Q: The target is a DUF6390 family protein from Rhodococcus: MYPWVKLLRKRGAVPLSVLQNCRIRWGVVEDVGEEHALVASSPLEFDGEQLARGRPATQRVRWRVEGNALAAMPVPGAVVTMHWDWVCDRITAEQSRALDAAEDSGLRIANRMLSTDM

The starting minibinder is: GFLSFIKAFLTLLRSFFEQFFFIFKKAVKKLLGSKNKKKVEEIIKRPSKKRKKAIEKLEEADEEEFDEVLAEFADEQEELYEEMMEELIKLYQ

Predicted starting complex, target first:
């Protein structure tokens, strides 16, 4: 059994989803409500051999609480970063490409470690 | 096996936190300005110290302990992040 997708019976944690929450995520805003936004972002997935980004999925994240926010208001079409259940920042396409590259490098290293264990 | 899994997991976890805090500090600094810099640094520093200890606990866990230690880690990190966000948002008020 691959521990990346194993449901941890004692507390319900899944190793891949812990990484997903601790990861800085980025995506395109689809819709904005008063306190939450819907953002299309590619989650981490494990196919049994390799870690990779999957197909975009809509995530619901908070950008404002009681009229206050730490990030510029998300707008449809803009790119934002996210961590856990919060919007962090509005970023440029250039900045998102830098995040892609950094993550690609990290995933490459991690996948190499996985492949050297038989 | 578990050894290759834990090496890959910790490598990614550390990298993700480093990337996040680099981006997050810039975002918060942009919004709160230099007047609040010292207070912001204090608010961010507290969960960073606890996170380092939590990562060490994950690194020290063996295969039998890992599931429970990971669940505790996840709960703790979510709580620390939520508390940090609440404190930072109050600085806007």

A: All structures and binding outcomes here come from computation, not from laboratory measurement.

Q: What does F5L/F9Q/D67E do to the binder?

A: Predicted affinity falls sharply, and no reliable bound structure emerges. Originally, F5 and F9 lie against target W4 and P15, while D67 forms a salt bridge with target K6. Polar glutamine plausibly suits that nonpolar patch poorly, though its effect is not isolated.

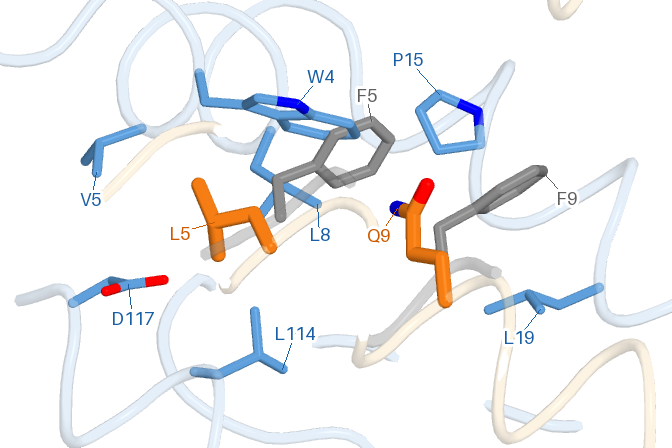
F5L/F9Q near target W4, P15 and L19, with old side chains gray, new ones orange and target residues blue. Dashes in these pictures mark polar contacts in a single prediction; the description keeps to bonds found in a majority of the models.

Q: And T11F/S15F/I89R?

A: It is predicted to improve binding and becomes the template. In the binder's first helix, T11 reaches only target M113, whereas F11 also covers G106, I109 and A110. F15 adds target A102, E103 and G106, where serine had no lasting contact. Small glycine and alanine residues probably leave room for rings on this target helix. R89 makes looser contact than isoleucine did.

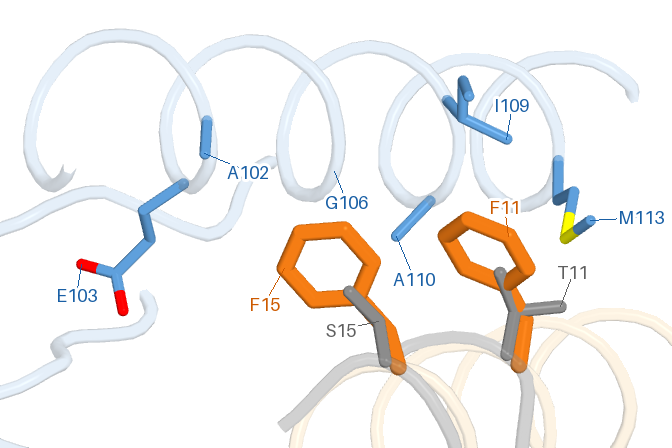
T11F/S15F beside target A102, G106, A110 and M113.

Q: How does L12V/D67S/R89P fare?

A: It comes out behind in the prediction. Valine keeps target L19 but loses leucine's reach to L107 and A110. Position 67 had little contact to lose. P89 meets target N68 and W86, but proline may strain the binder's third helix.

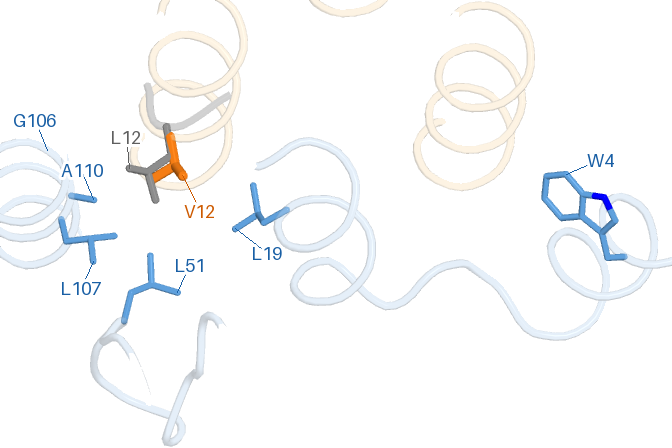
L12V among target L19, L107 and A110.

Q: What about F5W/Q93N?

A: Predicted affinity is lower. Tryptophan retains target P15 but trades P3 and W4 for L8 and L114, while terminal N93 gains a hydrogen bond to target N68. These contacts do not clearly explain the decline.

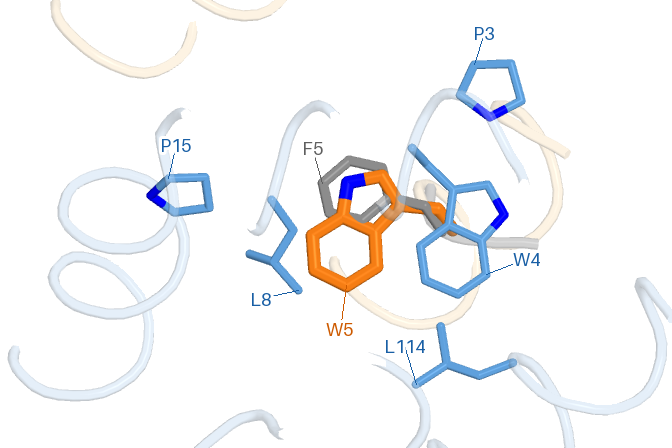
F5W near target W4, L8, P15 and L114.

Q: What happens with F5I/L12M/L70R?

A: It is expected to reduce affinity greatly, and the complex cannot be modelled with confidence. All three original residues have nonpolar contacts. Binder L70, in the third helix, rests on target P15 and V18, where a charge may be costly.

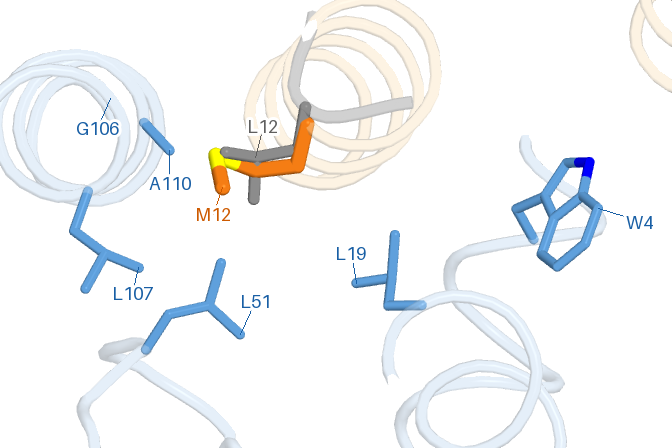
L12M among target L19, L107 and A110.

Q: And F11Y/F16I/I23V?

A: This design is predicted to impair binding. Y11 keeps phenylalanine's partners, I16 exchanges target L44 for C22, and V23 stays on target I24 while adding T81. Losing the ring at 16 or partly burying a hydroxyl at 11 could be responsible.

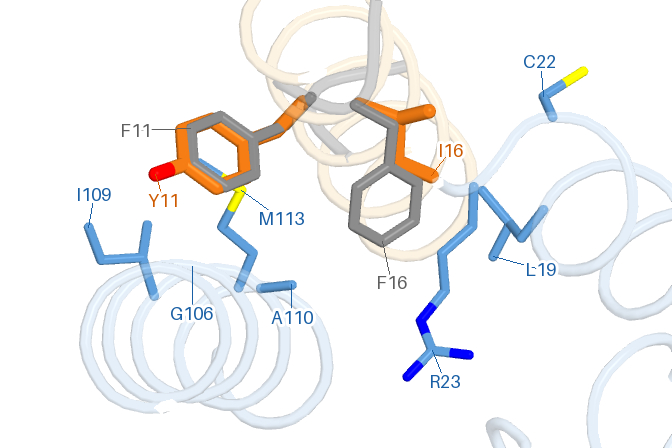
F11Y/F16I with target L19, C22, A110 and M113.

Q: What does F11V/F17L give?

A: Predicted affinity drops steeply. V11 holds only target M113, giving up G106, I109 and A110. L17 meets target C22 just as phenylalanine did, so the shortened side chain at 11 is the likelier cause.

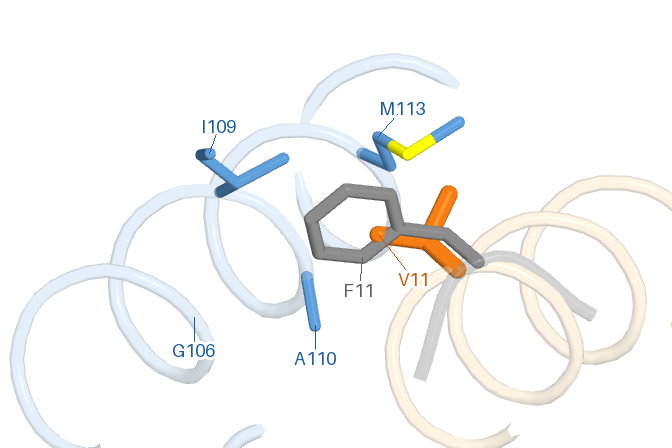
F11V facing target G106, I109, A110 and M113.

Q: How about A8G/F20Y/K30R?

A: It comes out far behind in the prediction. A8 nestles against target A110, M113 and L114, which glycine only grazes, and glycine may also weaken the helix. Y20 retains target I24 and H83, and R30 preserves the salt bridge to target D89.

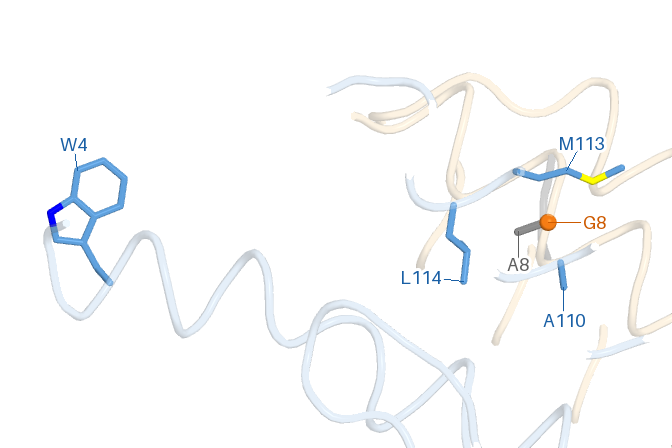
A8G beside target A110, M113 and L114.

Q: And F9L/F11V/A71I?

A: Predicted affinity is much lower. F9 spans target W4, P15, V18 and L19, but leucine keeps only L19. V11 again retreats to target M113. A new contact between I71 and target V5 apparently cannot offset the lost coverage.

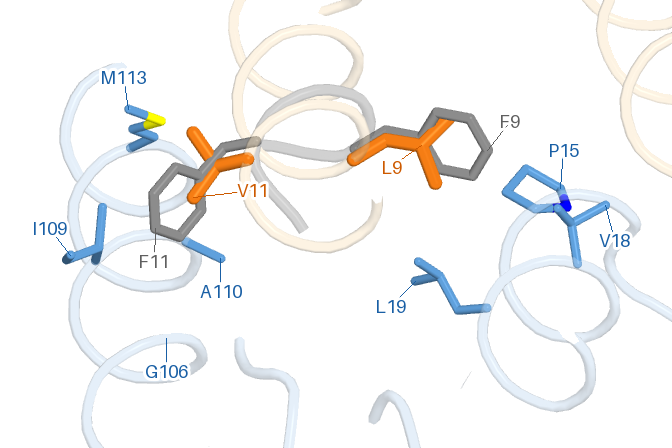
F9L/F11V with target P15, L19, A110 and M113.

Q: What comes of F17L/A27T/K30R?

A: Predicted affinity rises, making this the template. Where alanine simply touched target C88 and D89, T27 hydrogen-bonds to D89. R30 maintains the salt bridge to that aspartate, and L17 keeps target C22. The added hydrogen bond is a plausible source of the gain. F17L and K30R also appeared in losing designs, so a group's result need not describe each member.

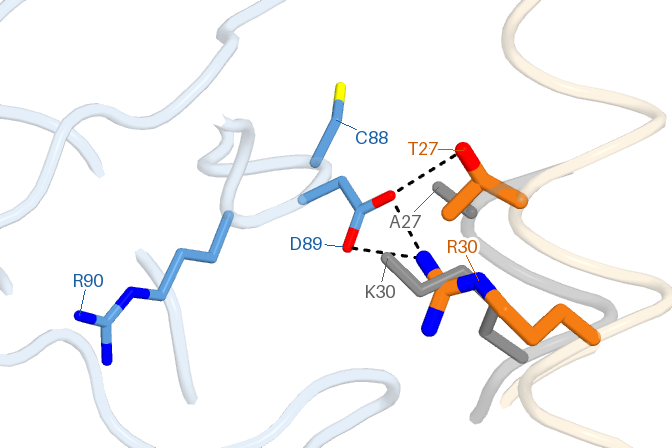
A27T/K30R near target C88 and D89.

Q: What about L3R/L13F/F15K?

A: It is predicted to impair binding severely. K15 abandons the ring's contacts with target A102 and G106, while F13 shifts from target L19 to V18, keeping C22. Position 3 stays off the interface. Uncovering the target helix probably hurts.

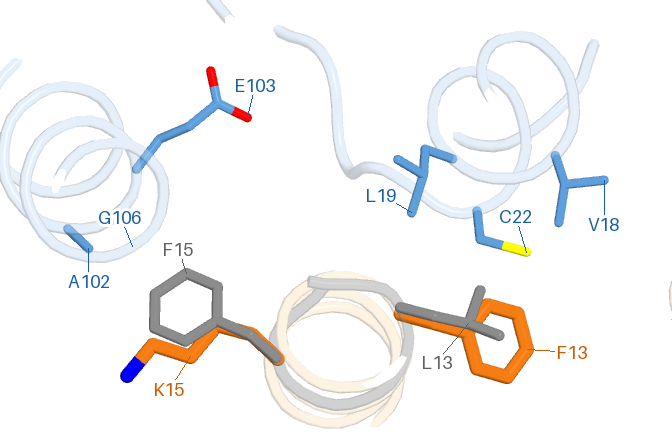
L13F/F15K with target V18, C22, A102 and G106.

Q: And F15H/Q19L/R30Q?

A: Predicted affinity falls a long way. H15 keeps target G106 and hydrogen-bonds to the A102 backbone, and L19 extends from target I24 to L99 and A102. However, Q30 loses the salt bridge to target D89. That loss, or the more polar ring at 15, may outweigh the additions.

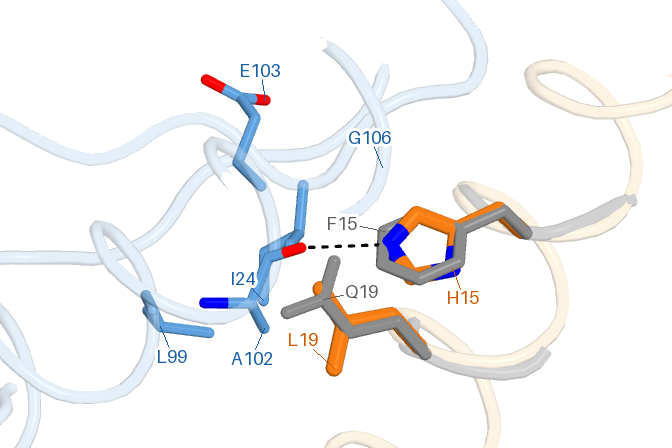
F15H/Q19L near target I24, L99, A102 and G106.

Q: How does F2L/F5I/L31F do?

A: It is expected to reduce affinity substantially. I5 leaves target P15 for L114, L2 picks up target Y2 and W4, and F31 adds target A72 to L70 and A71. The binder's N-terminal end may sit less well, although the contacts give no firm explanation.

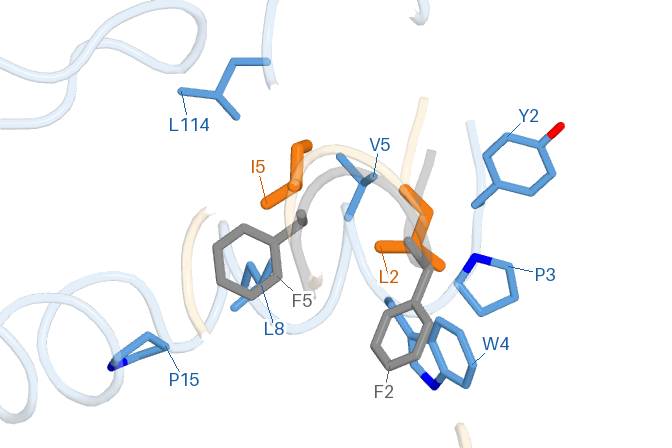
F2L/F5I near target Y2, W4, P15 and L114.

Q: What does Y81T/E82A do?

A: It comes out ahead in the prediction and becomes the template. In the third helix, T81 keeps target H83 and W84 but releases W86. A82 rests against that tryptophan, replacing glutamate's hydrogen bond. Binder Q77 and E86 gain target W84 and W86 respectively, and R51 hydrogen-bonds to target H83. Smaller side chains may let the helix settle better, and removing a negative charge near target D85 could help.

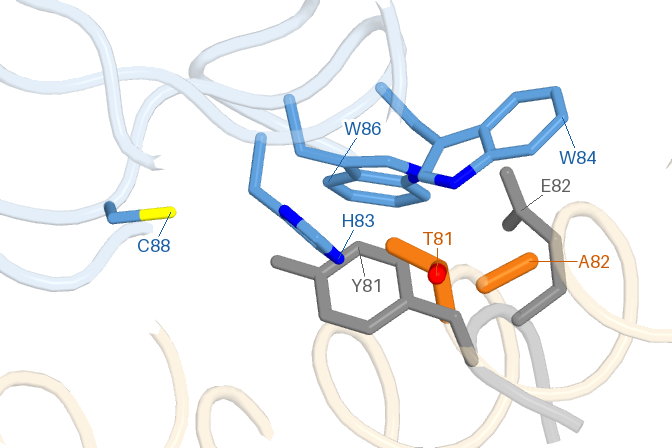
Y81T/E82A against target H83, W84 and W86.

Q: And L17R/F66Y/L88A?

A: Predicted affinity is about the same, so the template stays. R17 loses target C22, position 66 remains off the interface, and A88 still reaches target L70. Large hydrophobic residues at 17 and 88 appear dispensable.

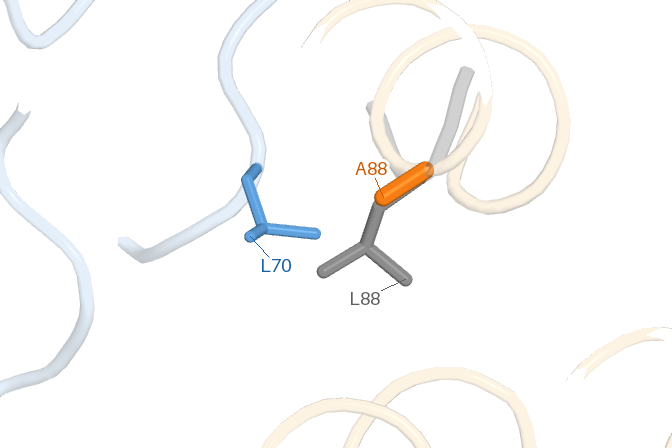
L88A beside target L70.

Q: What about F9I/E63L/A82Q?

A: The prediction is essentially unchanged, and the template is kept. I9 preserves contact with target P15 and L19, Q82 stays on target W86, and L63 gives up only a faint contact with target R11. Position 9 apparently can do without a ring here.

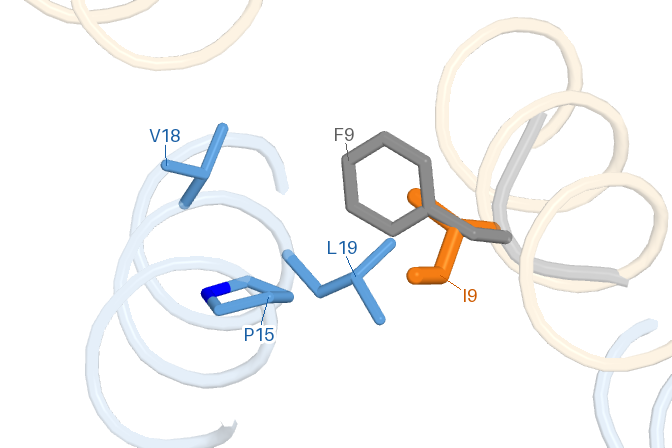
F9I near target P15, V18 and L19.

Q: And G1E/F16I/A74T?

A: Predicted affinity is far lower. E1 touches target P3 but loses glycine's backbone hydrogen bond to D117, an acidic residue that may repel it. I16 keeps target L19, C22 and R23 but loses E103. T74 makes fuller contact with target V18 and W84 than alanine. Either loss could matter.

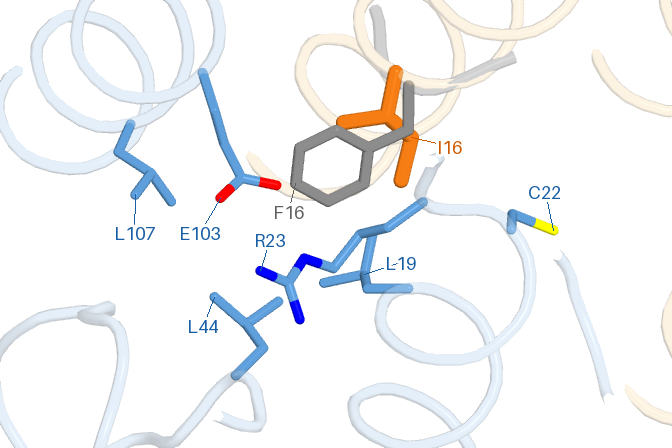
F16I among target L19, C22, R23 and E103.

Q: Which design is best overall?

A: The one carrying T11F/S15F/F17L/A27T/K30R/Y81T/E82A/I89R, with a confidently modelled interface and much higher predicted affinity than the start: GFLSFIKAFLFLLRFFLEQFFFIFKKTVKRLLGSKNKKKVEEIIKRPSKKRKKAIEKLEEADEEEFDEVLAEFADEQEELTAEMMEELRKLYQ

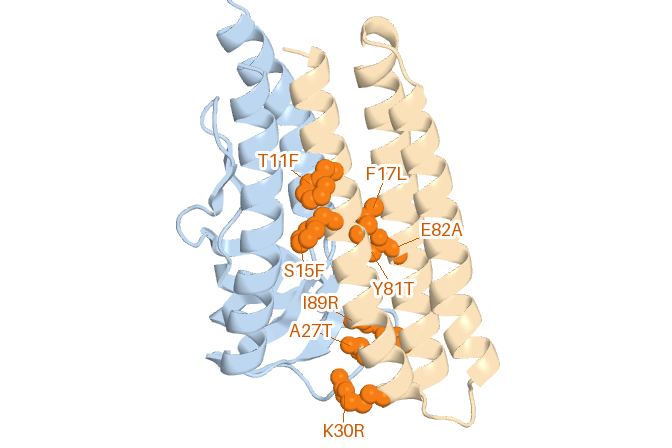
The final complex, with the target pale blue, the binder pale orange and substituted side chains as orange spheres.

Q: What does this target want from a binder?

A: The predictions favor a hydrophobic face along the first helix. Binder F11 and F15 cover the target helix from A102 to M113, A8 fits beside them, and L12 bridges to target L19. F5, F16 and phenylalanine or isoleucine at 9 engage target P15 through R23. Further along, T27 and R30 offer target D89 a hydrogen bond and a positive charge.

On the third helix, the predictions favor binder L70 against target P15 and V18, and threonine at 81 with alanine or glutamine at 82 against target H83, W84 and W86. R89 ends up hydrogen-bonding to the backbone of target W63 and V87.

They disfavor designs that shrink binder positions 8, 11, 12 or 16, replace F5, put polar residues at 9, 15 or 70, or remove the charge at 30. Because substitutions come in groups, each single-position preference remains an inference.